The target is dihydrodipicolinate reductase from Alphaproteobacteria.

Target sequence: MRRFALFFALWPGVLVAGDFQKLSGEEILTTLAGKKLEYGAGVWQVFEASMTTQYFSGGPSVGRWAVRGDQYCSTWPPADLWACYDVWRNGEAIRFVDDAGGQTVGVYAK

Starting minibinder: QDEPVPIPLQLLQLLEQPFVRAGMSDRQARALAREFRRRFEGVVTSGRAFRRAKEEFVREAIAEFRAALQ

Folding the sequences together gives this model.
Amino acid sequence: MRRFALFFALWPGVLVAGDFQKLSGEEILTTLAGKKLEYGAGVWQVFEASMTTQYFSGGPSVGRWAVRGDQYCSTWPPADLWACYDVWRNGEAIRFVDDAGGQTVGVYAK
Amino acid sequence: QDEPVPIPLQLLQLLEQPFVRAGMSDRQARALAREFRRRFEGVVTSGRAFRRAKEEFVREAIAEFRAALQ
């Protein structure tokens, strides 16, 4: 009747699936530079090491990205306003969080 | 099969551009882009329907802004 708990306990060192961990500025840079994230439905973004970023949703858009303190920031011309987000990671999943608590999750592309 | 169209947060500035061109402040434009995302992300399942919803939202918001300047 309680044999489920014993099977679970028989694997010492079994790791619980990882939680999202907040990234420092240095971690954001290494996590994103040169990488591509997929957001679903053929929507993706590339973060070039040159600090250019490309967004694709039915067509390309080109912007710039930066790490400022412990945040990811980007700007999309012709606008000259930079918007910044906290970045969290759980394995292959990257979560962006804005100042209103909104969230977007992307996954590394193969 | 169609998938719901995502609107990543870091791309809200692309949604803001027509509002800024119409003379809204950056904060007004960002608030409208967030409202559009709140209403439509994950709701529309085709790119055509998404673009139409965006065009209508933008047109109506600009018209309201201009009317408020009267």
């Amino acid at each position: 009747m309680r044999r489920f708990a014993l099977f679970f306990a028989l694997w010492p060192g079994v790791l619980v699936a990882g939680d999202f961990q907040k990234l420092s500025g240095e971690e954001i840079l290494t996590t994103l530079a040169g990488k591509k994230l997929e957001y679903g439905a053929g929507v993706w973004q590339v973060f070039e090491a040159s600090m250019t970023t490309q967004y694709f949703s039915g067509g390309p858009s080109v912007g710039r990205w930066a790490v400022r303190g412990d945040q990811y920031c980007s700007t999309w011309p012709p606008a000259d306003l930079w918007a910044c987000y906290d970045v969290w990671r759980n394995g292959e999943a990257i979560r962006f969080v804005d100042d209103a608590g909104g969230q977007t999750v992307g996954v590394y592309a193969k | 099969q169609d998938e719901p169209v995502p609107i990543p947060l870091q791309l809200l500035q692309l949604l803001e551009q027509p509002f800024v061109r119409a003379g809204m402040s950056d904060r007004q434009a960002r608030a409208l882009a967030r409202e559009f995302r709140r209403r439509f992300e994950g709701v529309v399942t085709s790119g055509r329907a998404f673009r139409r919803a965006k065009e209508e939202f933008v047109r109506e918001a600009i018209a309201e802004f201009r009317a408020a300047l009267q």

All structures and binding effects here are model predictions, and experiments might show something different.

The first variant was P8A/Q13F/R30A. The binder's loop residue Pro8 rested against target Tyr39, Val43, Tyr55 and Thr104, its Gln13 hydrogen-bonded to the backbone of target Trp76 and Leu81, and its Arg30 grazed target Ala83. The modelled interaction got much weaker, so the starting design remained the reference, the best design so far. No reliable pose emerged, and the loss could not be pinned on one swap.

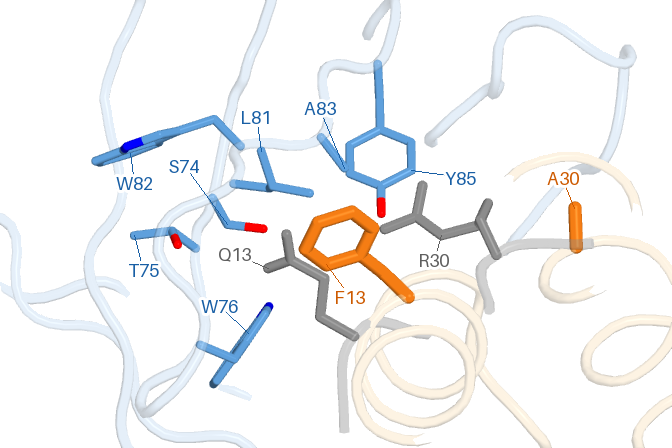
Q13F and R30A near target Trp76, Leu81 and Ala83, with old side chains gray, new ones orange and target residues blue. Throughout, dashed lines are the polar contacts of just the one model drawn; the discussion ignores those that don't recur across predictions.

P6L replaced a binder loop proline that lay against target Tyr39, Gly40 and Val43. This was a far poorer predicted binder, with no dependable placement. Leucine is also nonpolar, so proline's compact shape or its restraint on the backbone probably mattered.

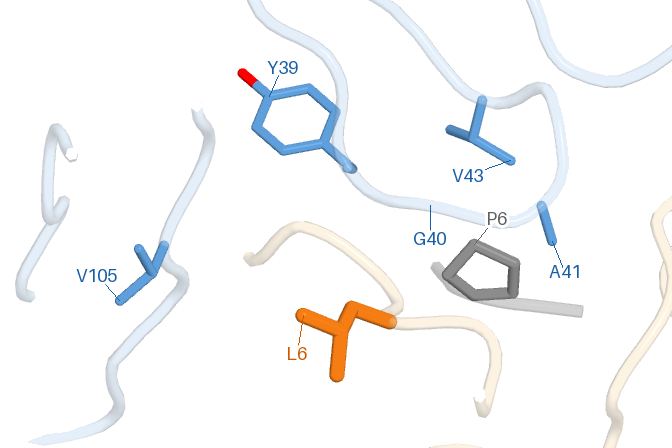
P6L beside target Tyr39, Gly40 and Val43.

P8W/L9Y/R30V revisited binder Pro8 and Arg30 and also changed Leu9 in the first helix, which touched target Asp98, Gly102 and Gln103 while its backbone hydrogen-bonded to target Tyr85 and Thr104. Predicted binding fell sharply, and the pose became uncertain. Adjacent large aromatics may have been too much for the space.

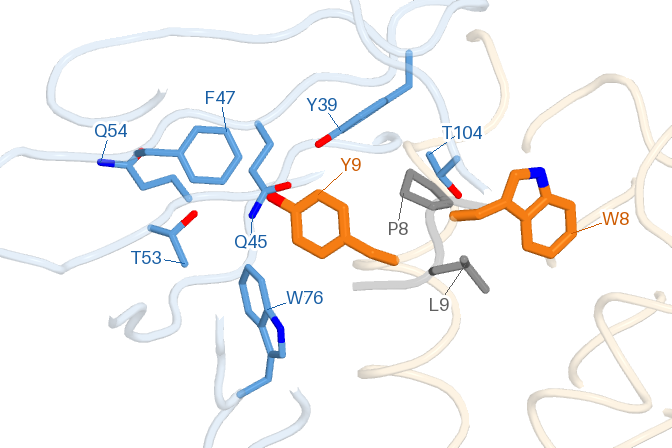
L9Y and P8W, laid onto the reference's pose, near target Tyr39, Trp76 and Thr104.

In the binder's second helix, R34L removed an arginine that formed salt bridges with target Asp98 and Asp99. The modelled interaction got weaker. Leucine found no lasting contact, and binder Gln13 lost its bond to the target's Trp76 backbone. A purely nonpolar side chain probably had little to offer this acidic patch.

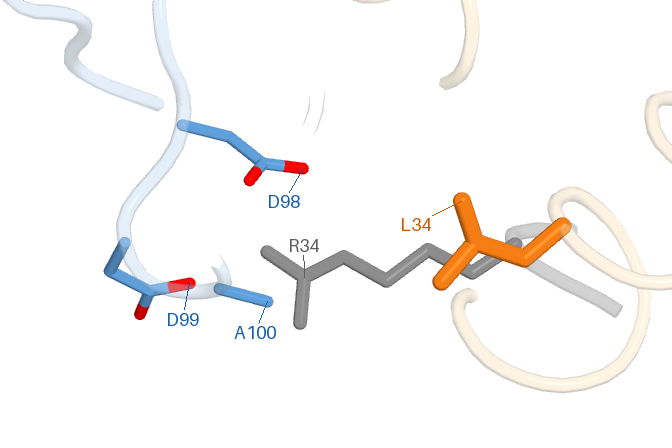
R34L near target Asp98, Asp99 and Ala100.

P6Y/R37Q changed the binder proline beside target Gly40, along with binder Arg37, which hydrogen-bonded to target Thr104 and the Gln103 backbone. The result was a much poorer predicted binder that could not be placed with confidence. Losing Pro6 may have been enough, as P6L suggested.

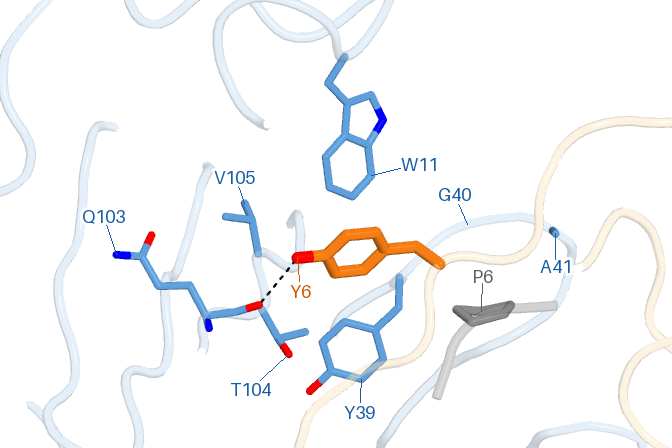
P6Y near target Tyr39, Gly40 and Ala41.

Next came Q10A/L12W/D26N. Binder Gln10 hydrogen-bonded to target Tyr39 and Gln45, binder Leu12 had no steady partner, and binder Asp26 brushed target Leu81. Predicted binding was about the same, and the reference stayed. In a shifted pose, Ala10 lost contact, Trp12 skimmed target Tyr85 and Asp98, and Asn26 hydrogen-bonded to target Asp80. Binder Gln13 gained bonds to target Ser74 and Tyr85 while the binder's opening loop lost contacts, so gains and losses may have cancelled.

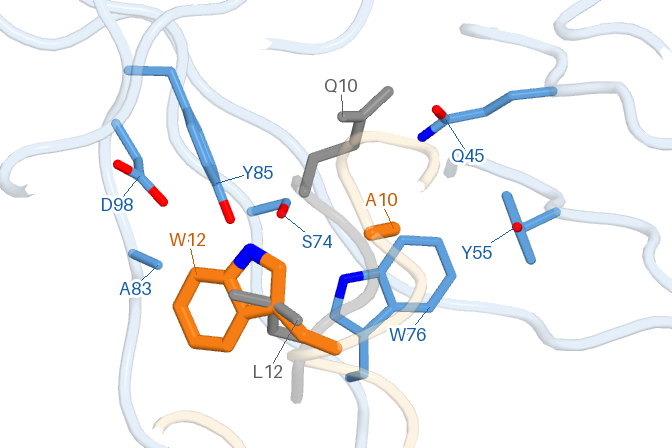
Q10A and L12W near target Gln45, Tyr85 and Asp98.

L9P/L11E/V58I altered binder Leu9 beside target Gly102, binder Leu11 against target Tyr55 and Trp76, and binder Val58, which made no steady contact. The modelled interaction hardly changed, and the swaps were not kept. Pro9 sat against target Tyr85 and Thr104, Glu11 hydrogen-bonded to target Tyr55, and Ile58 stayed unengaged. The new bond perhaps offset the backbone bonds lost at position 9.

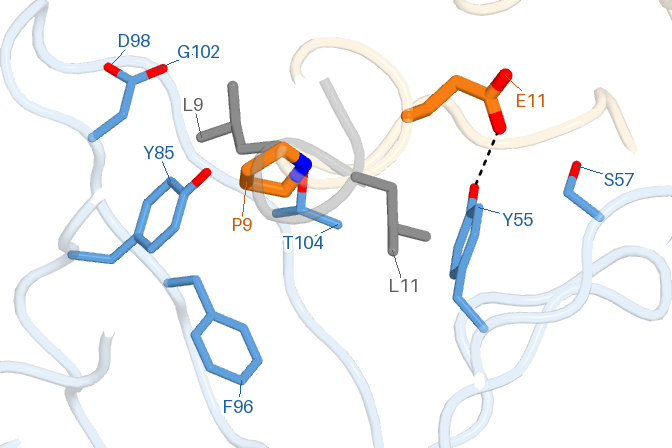
L9P and L11E with target Tyr55, Tyr85 and Thr104.

E3M/R37Y replaced binder Glu3, which hydrogen-bonded to the target's Ala41 backbone, and binder Arg37, the partner of target Gln103 and Thr104. Predicted binding was far weaker. No trustworthy pose remained to explain it, though losing either polar attachment could have contributed.

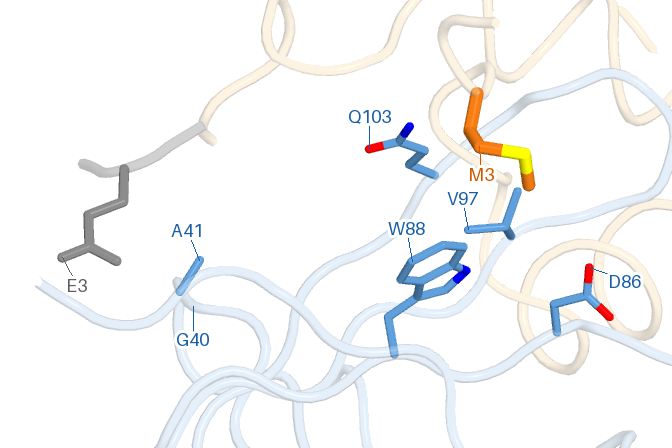
E3M, laid onto the reference's pose, near target Gly40 and Ala41.

P6E/L9E put glutamates where the binder's proline met target Val43 and its leucine met target Asp98. This made a much poorer predicted binder, without a settled pose. Besides the loss of Pro6, a negative charge next to target Asp98 was plausibly unfavorable.

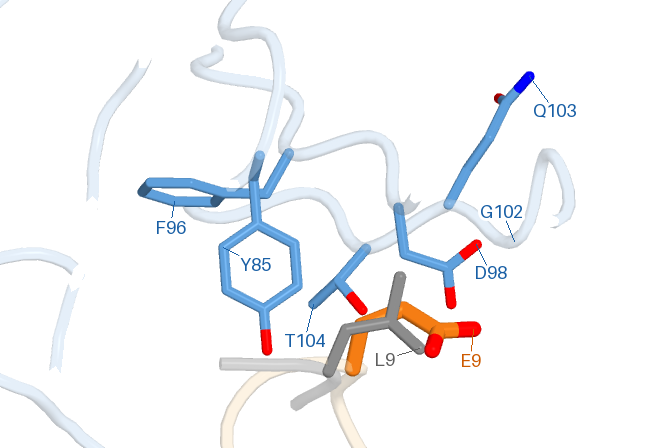
L9E near target Phe96, Asp98 and Gly102.

Q10I/Q13H exchanged the binder glutamine bonded to target Tyr39 and Gln45 and the one bonded to the backbone of target Trp76 and Leu81. The modelled interaction weakened greatly, leaving no reliable pose. Reshaping both neighbors on one helix face may have been more than the site could accommodate.

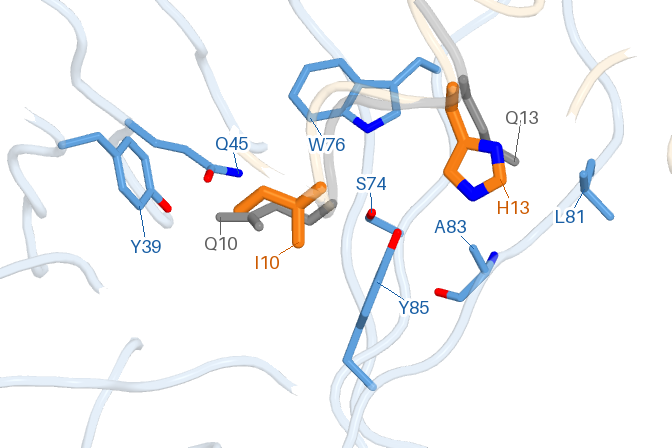
Q10I and Q13H among target Tyr39, Gln45, Trp76 and Leu81.

Q13H alone changed just the binder glutamine beside target Trp76 and Leu81. It was a poorer predicted binder, though less severely so than the pair. Histidine touched target Trp76 and Trp82 and bonded to the backbone of target Leu81 and Ala83, but lacked the bond to Trp76. Its rigid ring may have fit this loop less well than a flexible amide.

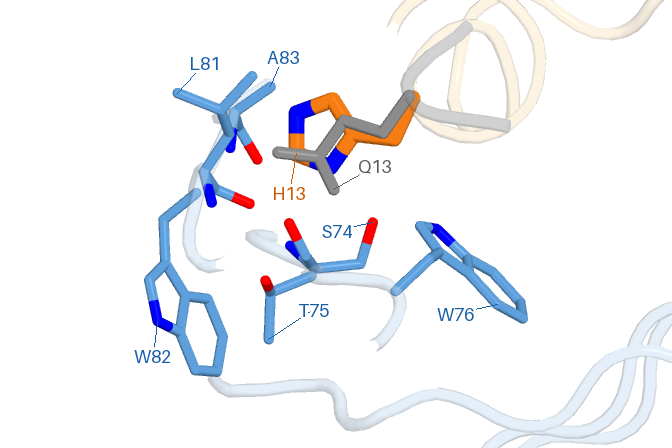
Q13H beside target Trp76, Leu81, Trp82 and Ala83.

P8A/L9D/L14I changed binder Pro8 and Leu9, both in contact with target Thr104, and binder Leu14, which leaned on target Tyr55, Ser61 and Trp76. Predicted binding dropped steeply, and the placement became unclear. Lost nonpolar contact and an acid near target Asp98 were both possible causes.

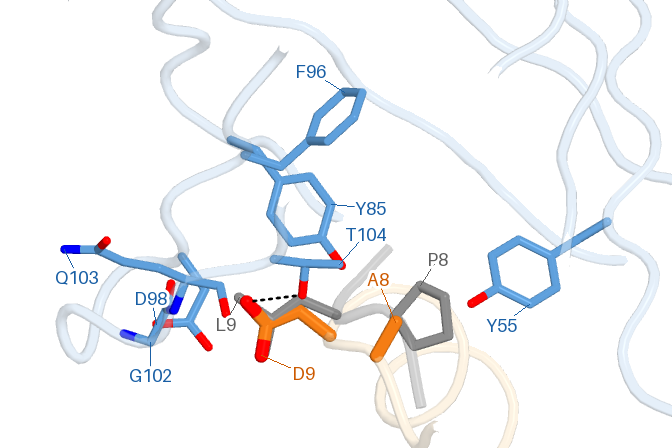
L9D and P8A near target Tyr55, Asp98 and Thr104.

L14E introduced a charge where the binder's leucine met the rings of target Tyr55 and Trp76. The modelled interaction got weaker. Glutamate hydrogen-bonded to target Ser61 but gave up the contact with both rings, apparently a poor trade.

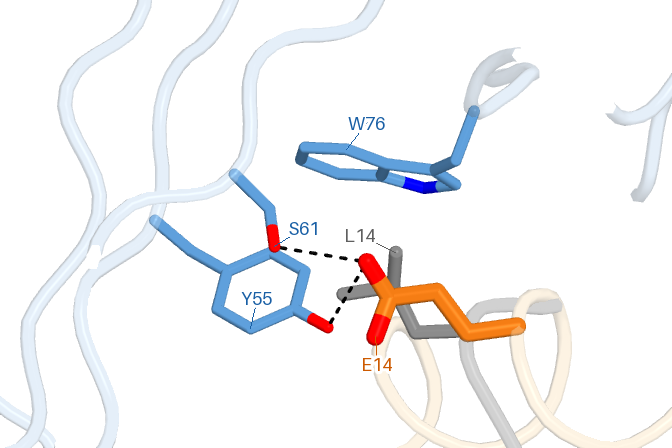
L14E with target Tyr55, Ser61 and Trp76.

R34Y returned to the binder arginine paired with target Asp98 and Asp99. It gave a better predicted binder and became the reference. Tyrosine hydrogen-bonded to target Asp98 and the Gly102 backbone and lay against target Ala100 and Gly102, while binder Leu9 gained contact with target Phe96 and Val97. Unlike leucine at position 34, tyrosine offered a flat ring with a hydroxyl, which likely suited a patch of small residues beside an acid.

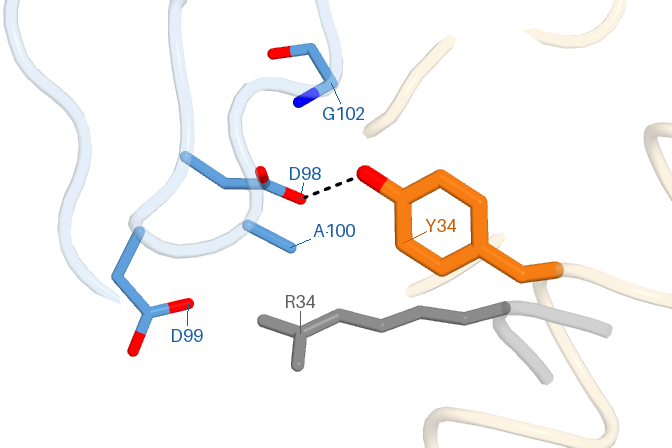
R34Y beside target Asp98, Ala100 and Gly102.

P8Y/Q13E/R30D was built on this reference. There, binder Pro8 touched target Tyr39, Tyr55 and Thr104, binder Gln13 bonded to target Ser74, Trp76 and Tyr85, and binder Arg30 formed salt bridges with target Asp98 and Asp99. The modelled interaction got much weaker. The binder took a different pose, with Tyr8 unengaged, Glu13 paired with target Arg3 and Asp30 grazing target Met1. Together the swaps seemed incompatible with the original site.

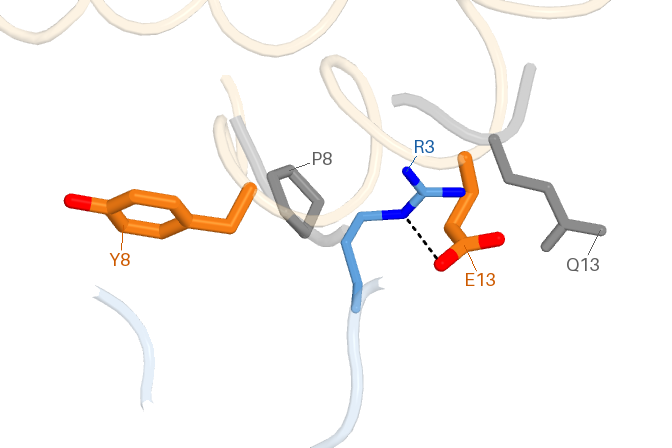
Q13E and P8Y with target Arg3, the old binder laid onto the new pose.

D2E/D26N changed binder aspartates that had no steady target contact in the reference. Predicted binding strengthened, and both swaps were carried forward. Glu2 still had no partner and Asn26 only brushed target Leu81, so the contacts did not explain the gain.

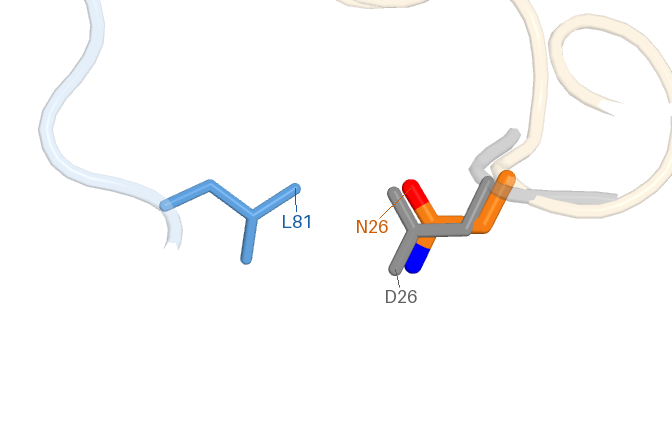
D26N near target Leu81.

Q10V/L11E/R30Y replaced the binder glutamine bonded to target Tyr39 and Gln45, the leucine against target Tyr55, and the arginine now paired with target Asp99. The modelled interaction got stronger, making this the reference. Val10 nestled against target Tyr55 and Trp76, Glu11 hydrogen-bonded to target Tyr55, and Tyr30 bonded to target Asp98 while touching Ala100. Binder Pro8 also regained target Val43. The added nonpolar contact and new bonds plausibly outweighed those lost, though no swap could be credited alone.

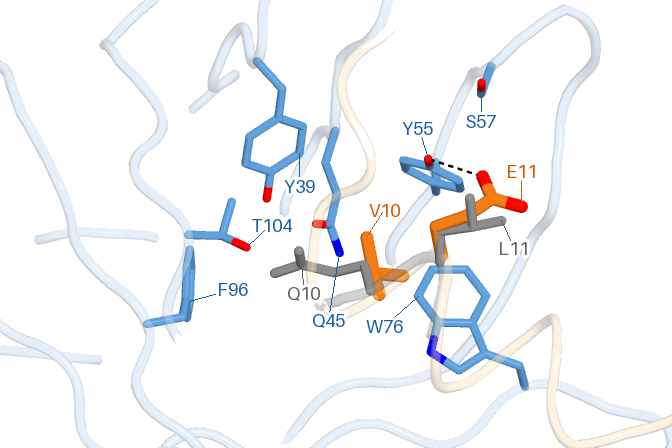
Q10V and L11E near target Tyr39, Gln45, Tyr55 and Trp76.

E11K reversed the charge of the binder glutamate bonded to target Tyr55. The variant was a poorer predicted binder and was set aside. Lysine still touched the tyrosine but made no hydrogen bond, and binder Pro8 lost target Val43. A good acceptor for the tyrosine's hydroxyl probably suited this spot better than a positive charge.

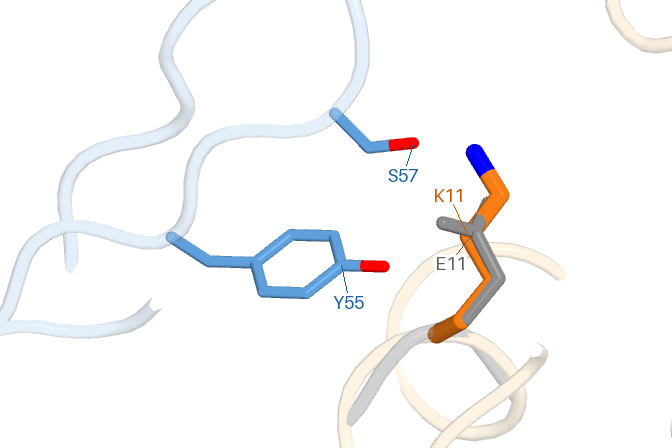
E11K beside target Tyr55 and Ser57.

The best design overall carried D2E/Q10V/L11E/D26N/R30Y/R34Y. It was a far better predicted binder than the start, with a confidently modelled interface.

Final sequence: QEEPVPIPLVELQLLEQPFVRAGMSNRQAYALAYEFRRRFEGVVTSGRAFRRAKEEFVREAIAEFRAALQ

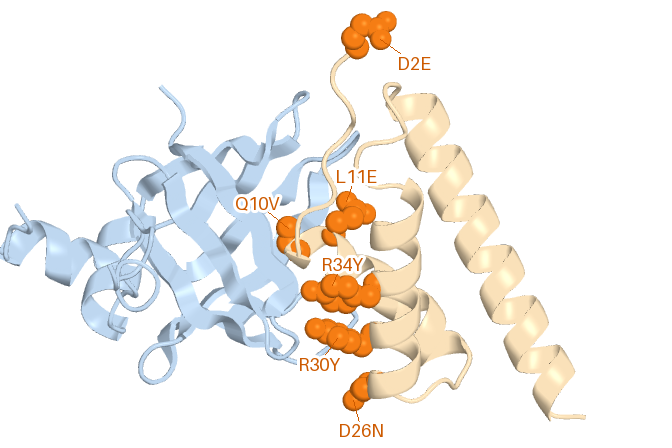
The final complex, with the target pale blue, the binder pale orange and side chains that differ from the start as orange spheres.

The predictions favor a binder that covers the target's Tyr39, Val43, Tyr55 and Trp76 with modestly sized nonpolar side chains: prolines at binder positions 6 and 8, valine at 10 and leucine at 14. Binder Leu9 extends that surface toward target Tyr85 and Phe96, although proline was tolerated there in one combination. Pro6 and Leu14 have the most direct support, since each was changed alone.

Around this core, the predictions favor well-placed hydrogen bonds. These come from binder Gln13 to target Ser74, Trp76 and Tyr85, from binder Glu11 to target Tyr55, and from binder tyrosines at 34 and 30 to target Asp98, with only Tyr34 of that pair tested by itself. Binder Glu3 and Arg37 reach the target's backbone, but their individual worth was not isolated.

The swaps to avoid, by these predictions, are leucine at binder position 6 or 34, lysine at 11, histidine at 13 and glutamate at 14. Replacing Pro8 or Arg37, or putting an acid or tyrosine at 9, also calls for caution, because every combination that did so was a far poorer predicted binder.